User: The target is the bacterial HTH-type transcriptional repressor CzrA.

Target sequence: MEKNTQNHTIETEIDTEVLTRVAQTFKILGDPTRIRILKLLSKEELSVNEIVERLDLKQSNVSQQLKSLKNVQLVKYRREGTTAYYTYDDDHVITTLEEMIDHVSHS

Starting nanobody, numbered sequentially along its chain: QLQLVESGGGLVQAGGSMRLSCAASGSIRYLVMGWHRQAPGKQRELVAAIFDDETNYDDSVKGRFTISRDNTKNTVYLQMNSLKVEDTAVYYCARSRGLRRPTADYWGQGTQVTVSS

The predicted pose of the binder on its target:
Amino acid sequence: MEKNTQNHTIETEIDTEVLTRVAQTFKILGDPTRIRILKLLSKEELSVNEIVERLDLKQSNVSQQLKSLKNVQLVKYRREGTTAYYTYDDDHVITTLEEMIDHVSHS
Amino acid sequence: QLQLVESGGGLVQAGGSMRLSCAASGSIRYLVMGWHRQAPGKQRELVAAIFDDETNYDDSVKGRFTISRDNTKNTVYLQMNSLKVEDTAVYYCARSRGLRRPTADYWGQGTQVTVSS
């Protein structure tokens, strides 16, 4: 019987489905344009047209980015009349983004 | 969601001052926080919001009210000076969706402020 003291694999207790979802979420977040959109939404609830105006992007690009973000639950929206207004999905999303920005800013 | 608990309300004479506190059950460091109020028979309205060092005030309270926060205590404050009878309302601490568009994700239970003439 052998002790495995040098090649210890750190056991993860995270459910496999959760692990997959977290990895997918970080892949989607790993884009400068999506980060710019999320950072803007951390301060304001905005429509697609307002995001287009603030970031000087094409409407089709912003719409596609918001779909990607929504699919991994990084943003949500509500409707007011015919206009959809977007925001971050919950407090965890904003806290995670801002902590990473702070980390990079100190380096 | 954070639990938000307001305190500091009560009765005050017109021209007086009062400070409201909102204790959050966790970190508010990166969040937009705000104060709203609802007078009898009226809809709830934004009073003030804060994000980091940026603030937004309703015109009716500019120069009289100051929103601030202490991230180490997870607490948001509303300093109310030169109070008027029209400031009488239930005041709610809120987790706001944005600094300039004053919708909220969730609220505290509220604290009554009554300004007597």

Model: All structures and binding changes here are computed predictions, not experimental observations.

User: Can I order Thr103Met, in the binder's CDR3, without expecting to lose binding?

Model: Yes, binding is predicted to hold steady. Threonine hydrogen-bonds to target Glu45, whereas methionine rests against target Arg78, and binder Val32 picks up a contact with target Lys43. The new packing may offset the lost bond. The starting design remains the incumbent, the best so far and the base for the next round.

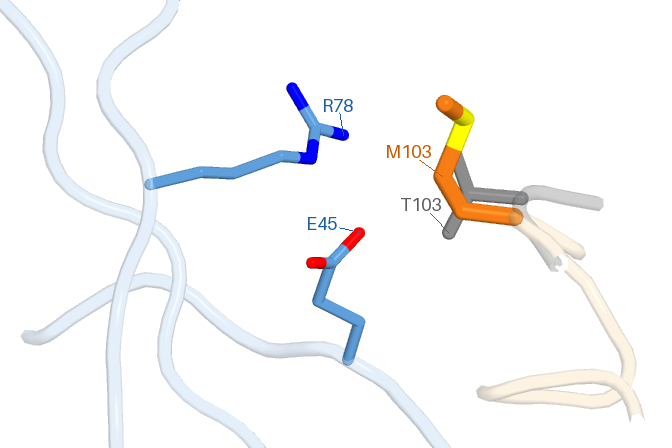
Thr103Met beside target Glu45 and Arg78, with the old side chain gray, the new one orange and target residues blue. These views use one predicted model apiece and draw its polar contacts as dashes; the discussion ignores those that don't recur across predictions.

User: Does Ser96Arg, also in CDR3, impair predicted binding?

Model: No, it improves predicted binding and is carried forward. Serine's backbone hydrogen-bonds to target Tyr88, while arginine has no lasting contact with the target. Binder Asp105 also loses its bond to that tyrosine, but the backbones of binder Leu99 and Arg101 gain hydrogen bonds to target Glu44. The benefit may be indirect, through the way the loop settles.

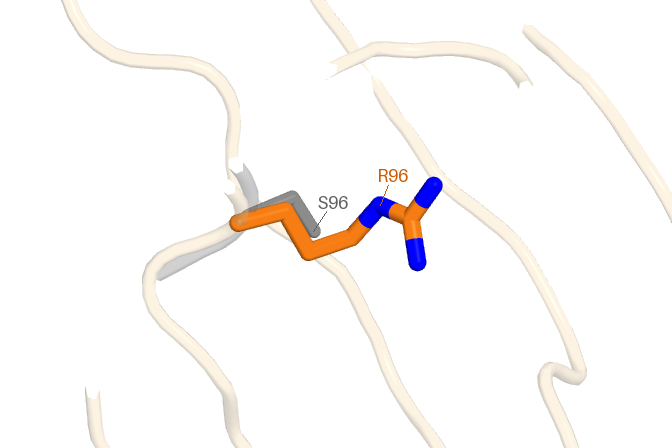
The binder's Ser96Arg replacement in close-up.

User: Is the binder expected to bind better with Arg97Glu in CDR3?

Model: No, it is predicted to bind far worse, so the incumbent stays. Arginine lies against target Glu45 and Thr87 and forms a salt bridge with that glutamate. An acid might seem suited to the nearby target Lys76 and Arg78, but it would give up the bridge and could repel Glu45. That is tentative, since the variant cannot be placed reliably on the target.

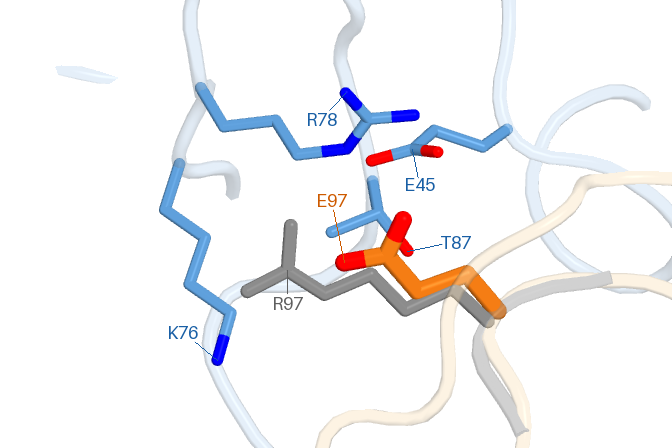
Arg97Glu laid onto the earlier design's pose, with target Glu45, Lys76, Arg78 and Thr87.

User: Tell me what Leu99Gly in CDR3 does to predicted affinity.

Model: It lowers predicted affinity sharply, and leucine is kept. Leucine's backbone hydrogen-bonds to target Glu44 and to the backbone of target Lys43. Glycine could in principle do the same, but its flexibility may unsettle the loop that presents those bonds. No trustworthy arrangement of the complex emerges to confirm this.

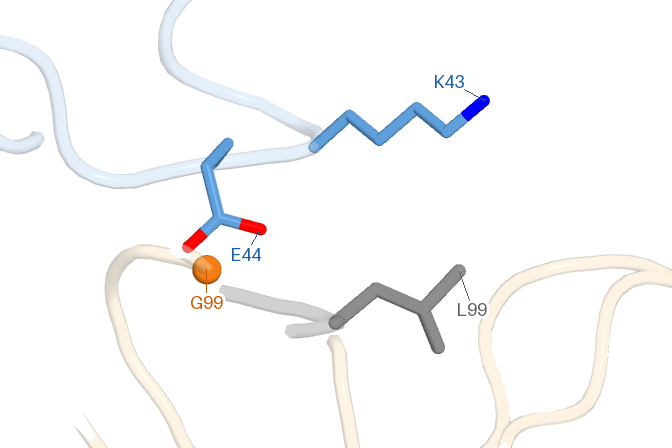
Leu99Gly superimposed on the earlier design's pose, with target Lys43 and Glu44.

User: Can I order Phe51Tyr in CDR2 without expecting weaker binding?

Model: Yes, binding is expected to improve, and this becomes the incumbent. The ring still sits against target Ser42 and Lys43, and the added hydroxyl hydrogen-bonds to Ser42, a plausible source of the gain.

CDR3 contacts shift too. Binder Arg97 trades its salt bridge with target Glu45 for hydrogen bonds to target Thr87 and the Tyr88 backbone, packs against that tyrosine and moves clear of target Arg78. Binder Asp105 loses its salt bridge with target Lys76.

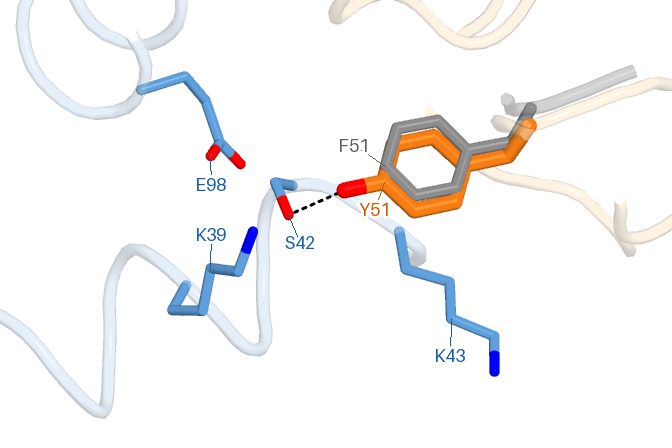
Phe51Tyr with target Lys39, Ser42, Lys43 and Glu98.

User: Does Tyr30Lys in CDR1 impair modelled binding?

Model: Yes, modelled binding is impaired, so tyrosine stays. It spreads across the target's helical Thr95, Glu98, Glu99 and Asp102 and hydrogen-bonds to Asp102. Lysine forms a salt bridge with that aspartate but packs only against Glu98. Binder Arg29 gains a bridge to target Glu99, while binder Arg95, Leu99 and Thr103 lose contacts. Even on this acidic patch, matching charge apparently cannot replace a broad ring.

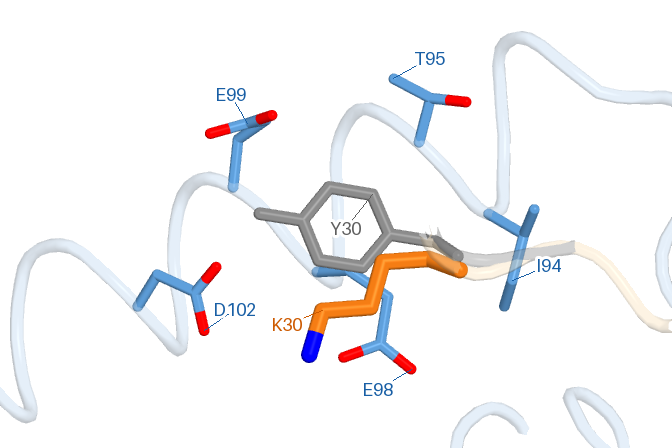
Tyr30Lys with target Ile94, Thr95, Glu98, Glu99 and Asp102.

User: Is binding predicted to be better with Tyr30Phe?

Model: No, it is predicted to be about the same, and the incumbent stands. Phenylalanine loses the hydrogen bond and packing with target Asp102 but still covers target Thr95, Glu98 and Glu99. This suggests that the ring matters more than its hydroxyl.

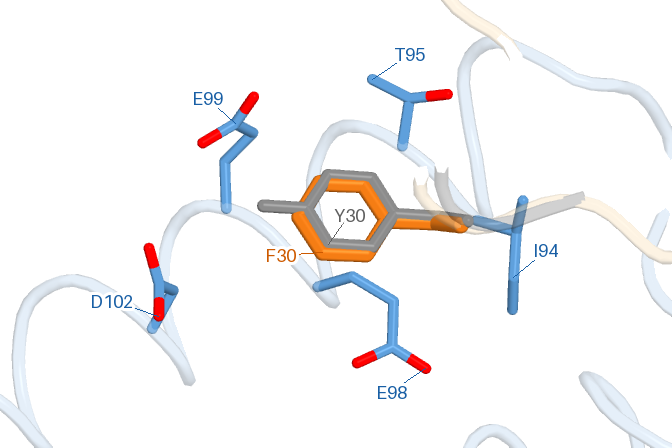
Tyr30Phe with target Ile94, Thr95, Glu98, Glu99 and Asp102.

User: Tell me what Arg101Tyr in CDR3 does to computed affinity.

Model: It lowers computed affinity greatly, and the replacement is dropped. Tyrosine keeps the backbone hydrogen bond to target Glu44 and the packing against target Tyr85, and it leans on target Glu45. However, arginine's salt bridge with target Glu50 and its bond to the Glu45 backbone disappear, as does the bond from binder Thr103 to target Arg78. This acidic spot seems to favor a positively charged hydrogen-bond donor.

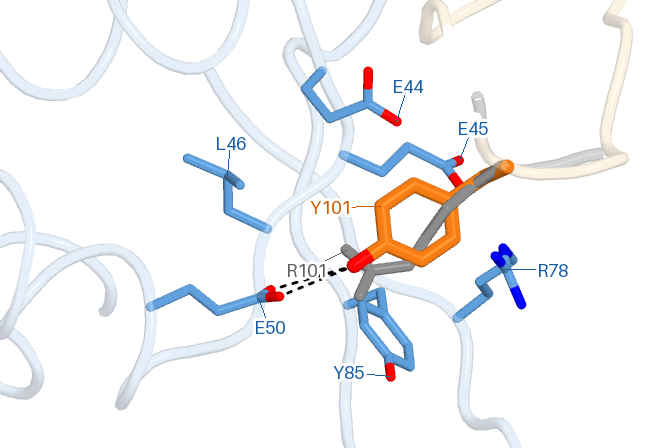
Arg101Tyr with target Glu44, Glu45, Leu46, Glu50, Arg78 and Tyr85.

User: Can I order Gly98Phe in CDR3 and expect to keep binding?

Model: No, predicted binding drops steeply, so glycine stays. It only grazes target Lys43, Glu44 and Glu45, and the variant has no dependable placement. A ring may not fit there, or the loop may need backbone angles that favor glycine, but the contacts do not settle the cause.

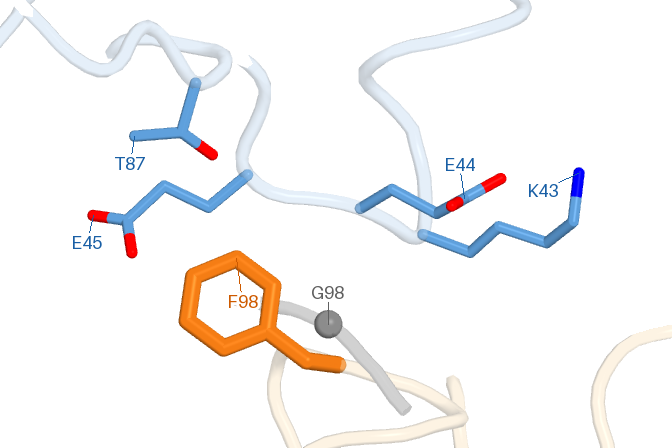
Gly98Phe with target Lys43, Glu44, Glu45 and Thr87.

User: Does Glu54Tyr in CDR2 impair predicted binding?

Model: Yes, predicted binding is severely impaired, and the incumbent holds. Glutamate forms a salt bridge with target Lys43, which the neutral tyrosine hardly reaches. Binder Arg97 also gives up its bonds to target Thr87 and Tyr88 and pairs with target Glu45 again, while binder Asp105 regains target Lys76. The lost charge pair at Lys43 is the likeliest cause.

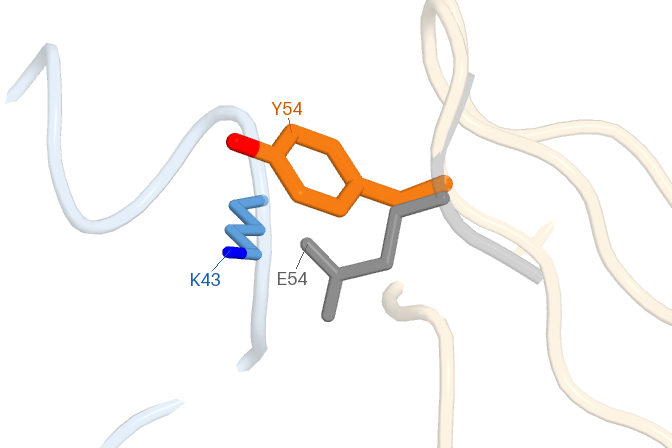
Glu54Tyr with target Lys43.

User: Is the binder expected to bind better with Arg95Leu in CDR3?

Model: No, it is expected to bind worse, so arginine is retained. Arginine forms a salt bridge with target Asp91 and both packs against and hydrogen-bonds to target Tyr88. Leucine merely brushes that ring, probably lacking the reach and charge needed. Binder Arg97 also loses its bond to target Thr87, and binder Arg100 and Arg101 lose their backbone bonds to target Glu44, though Arg100 gains a salt bridge there.

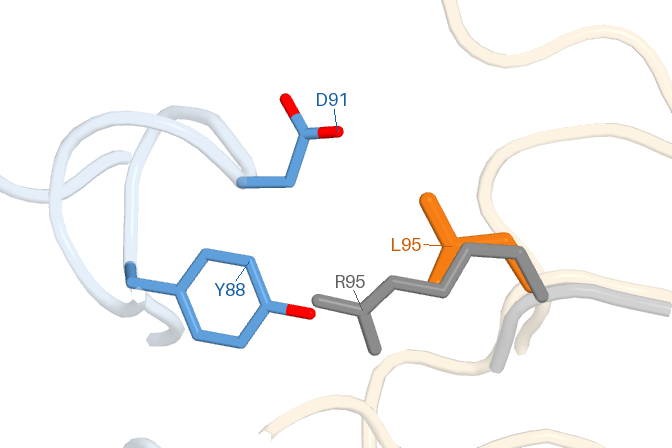
Arg95Leu with target Tyr88 and Asp91.

User: Tell me what Glu54Arg in CDR2 does to modelled affinity.

Model: It lowers modelled affinity sharply and is set aside. The acid that pairs with target Lys43 becomes a positive side chain, so attraction could turn into repulsion. This is an inference from chemistry, because the variant's position on the target is uncertain.

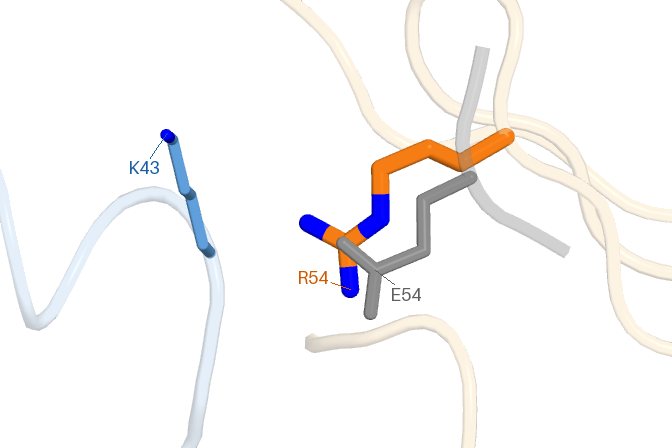
Glu54Arg laid onto the earlier design's pose, with target Lys43.

User: Can I order Glu54Trp without expecting to lose binding?

Model: No, binding is predicted to fall a long way, and glutamate stays. Tryptophan does lie against target Lys43, but it cannot form the salt bridge, and binder Arg97 again exchanges its bonds to target Thr87 and Tyr88 for a bridge to target Glu45. The replacements at binder position 54 all point to a need for negative charge, although each also adds bulk.

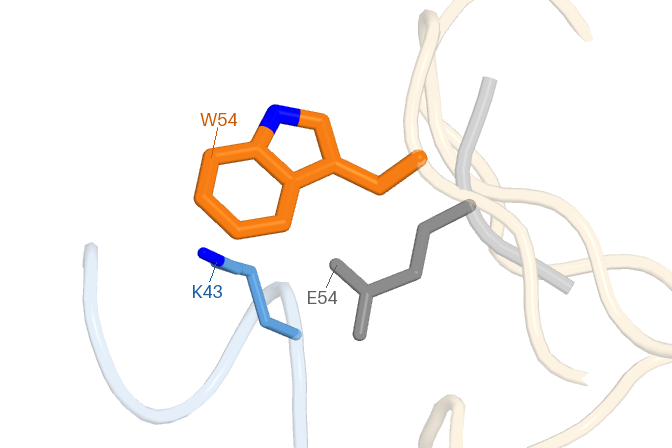
Glu54Trp with target Lys43.

User: Does Tyr51Trp in CDR2 impair computed binding?

Model: No, computed binding is left intact, though without a gain tyrosine remains. Tryptophan keeps the packing against target Lys43 and hydrogen-bonds to the backbone of target Ser42, which it no longer packs against. Binder Arg97 and Asp105 revert to their earlier salt bridges with no evident net cost. An aromatic side chain that donates a hydrogen bond may be what distinguishes tyrosine and tryptophan from phenylalanine here.

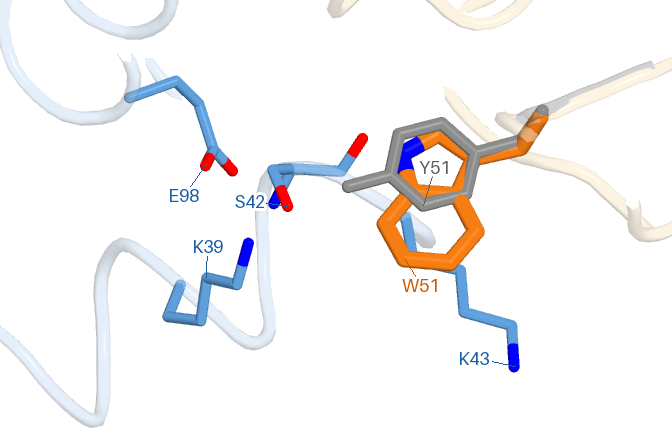
Tyr51Trp with target Lys39, Ser42, Lys43 and Glu98.

User: Is binding predicted to be better with Arg97Ile in CDR3?

Model: No, it is predicted to be worse, and the incumbent is unchanged. Isoleucine still touches target Glu45 and Thr87 but lacks arginine's hydrogen bonds to Thr87 and the backbones of target Tyr88 and Asp89. Binder Arg96 gains a backbone bond to target Tyr88, while binder Leu99 and Arg100 lose theirs to target Glu44. Packing alone seems insufficient at this position.

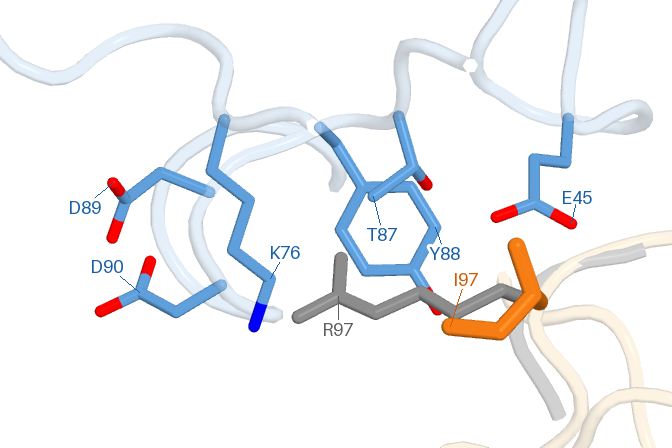
Arg97Ile with target Glu45, Lys76, Thr87, Tyr88, Asp89 and Asp90.

User: Tell me what Tyr30Trp in CDR1 does to predicted affinity.

Model: It leaves predicted affinity about unchanged, so it is not adopted. Like tyrosine, tryptophan covers target Thr95, Glu98, Glu99 and Asp102, but its hydrogen bond goes to Glu99 instead of Asp102. Binder Arg97 and Asp105 again return to their earlier salt bridges. This stretch of target helix appears to accept rings of different sizes.

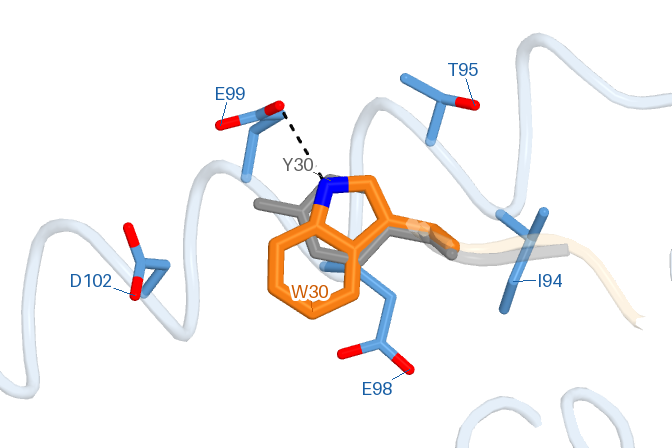
Tyr30Trp with target Ile94, Thr95, Glu98, Glu99 and Asp102.

User: Can I order Leu31Phe in CDR1 and expect to keep binding?

Model: Yes, binding is predicted to improve greatly, making this the new incumbent. Leucine packs only against target Asp91, while phenylalanine also reaches target Tyr88 and Ile94. The larger ring probably buries nonpolar surface that leucine leaves uncovered. The gain comes even though binder Tyr30 loses its packing with target Thr95 and binder Arg95 loses its hold on target Tyr88.

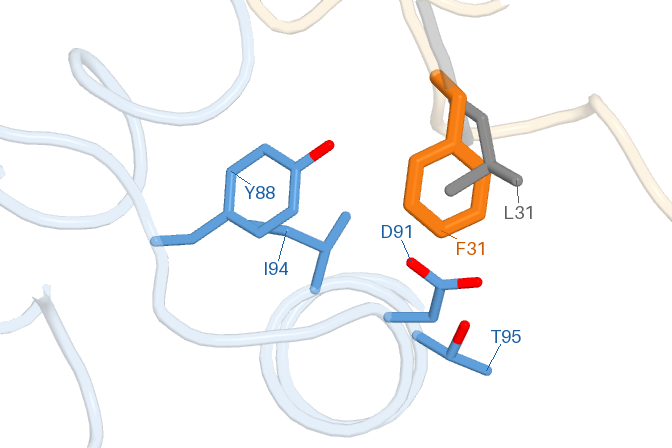
Leu31Phe with target Tyr88, Asp91, Ile94 and Thr95.

User: Does Arg97Lys in CDR3 impair modelled binding?

Model: Yes, modelled binding is severely impaired, so arginine stays. Lysine keeps the charge and rests against target Thr87 and Tyr88, but it loses the packing with target Glu45 and the hydrogen bonds to Thr87 and the target backbone at Tyr88 and Asp89. It also remains near the positive target Lys76. With glutamate and isoleucine also faring poorly, the position seems to need arginine's flat, hydrogen-bonding guanidinium group.

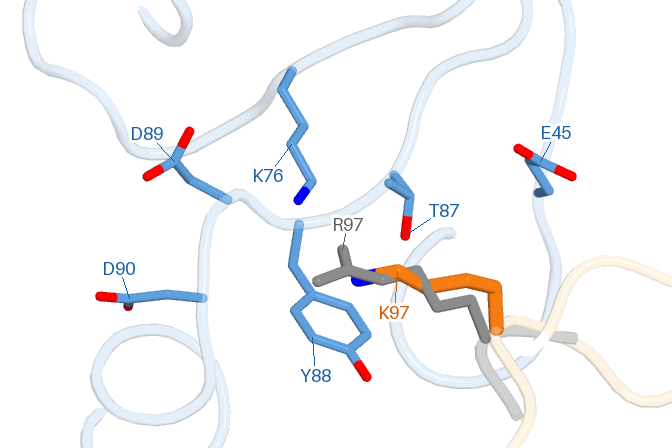
Arg97Lys with target Glu45, Lys76, Thr87, Tyr88, Asp89 and Asp90.

User: Is the binder expected to bind better with Tyr30Phe, now that its neighbor is Phe31?

Model: No, it is expected to bind about the same, and tyrosine is kept. Phenylalanine gives up the hydrogen bonds to target Glu99 and Asp102, keeps its packing against target Glu98 and Glu99, and touches target Thr95 instead of Asp102. The hydroxyl again looks dispensable.

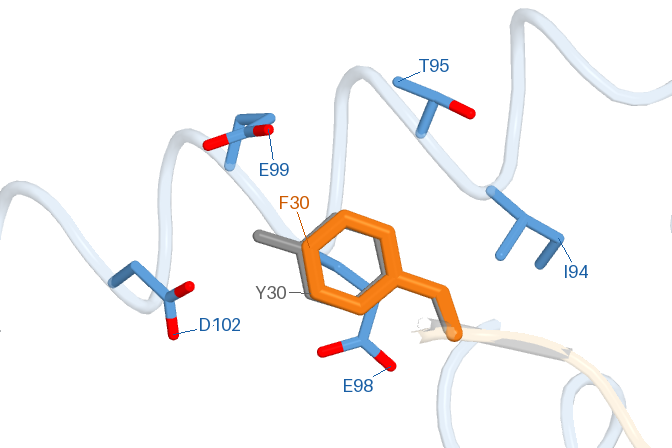
Tyr30Phe with target Ile94, Thr95, Glu98, Glu99 and Asp102.

User: Which design is best overall?

Model: It is the incumbent carrying Leu31Phe, Phe51Tyr and Ser96Arg. It is predicted to bind far better than the starting nanobody, and its interface is modelled with confidence.

Final sequence: QLQLVESGGGLVQAGGSMRLSCAASGSIRYFVMGWHRQAPGKQRELVAAIYDDETNYDDSVKGRFTISRDNTKNTVYLQMNSLKVEDTAVYYCARRRGLRRPTADYWGQGTQVTVSS

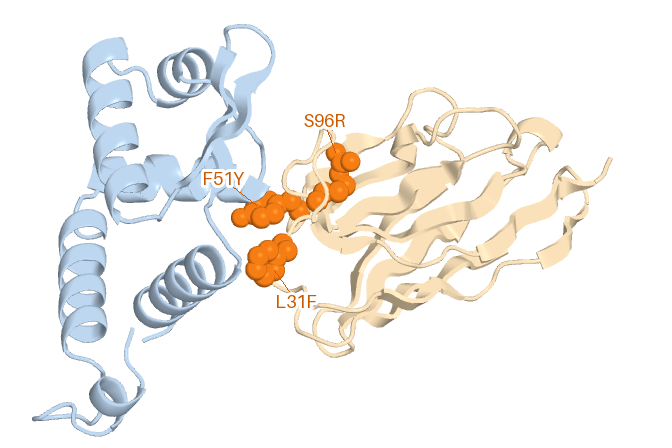
The whole final complex, with the target pale blue, the binder pale orange and side chains that differ from the start as orange spheres.

User: What does this target want from a binder?

Model: In CDR1, the predictions favor aromatic rings: phenylalanine at position 31 against target Tyr88, Asp91 and Ile94, and tyrosine, phenylalanine or tryptophan at 30 along the acidic helix. In CDR2, they favor a hydrogen-bonding ring at 51 beside target Ser42, and glutamate at 54 to pair with target Lys43.

In CDR3, they favor arginine at 95 for target Asp91, at 97 for target Thr87 and the adjoining backbone, and at 101 for target Glu50. Binder Arg96, Gly98 and Leu99 are also preferred, possibly because they shape the loop whose backbone bonds to target Lys43 and Glu44. Binder position 103 tolerates methionine in the starting design.

On the binder, the predictions argue against losing the acid at 54, adding bulk at 98, placing glycine at 99, exchanging the ring at 30 for lysine, or replacing the arginines at 95, 97 and 101. At 97, even the seemingly conservative lysine carries a large predicted cost.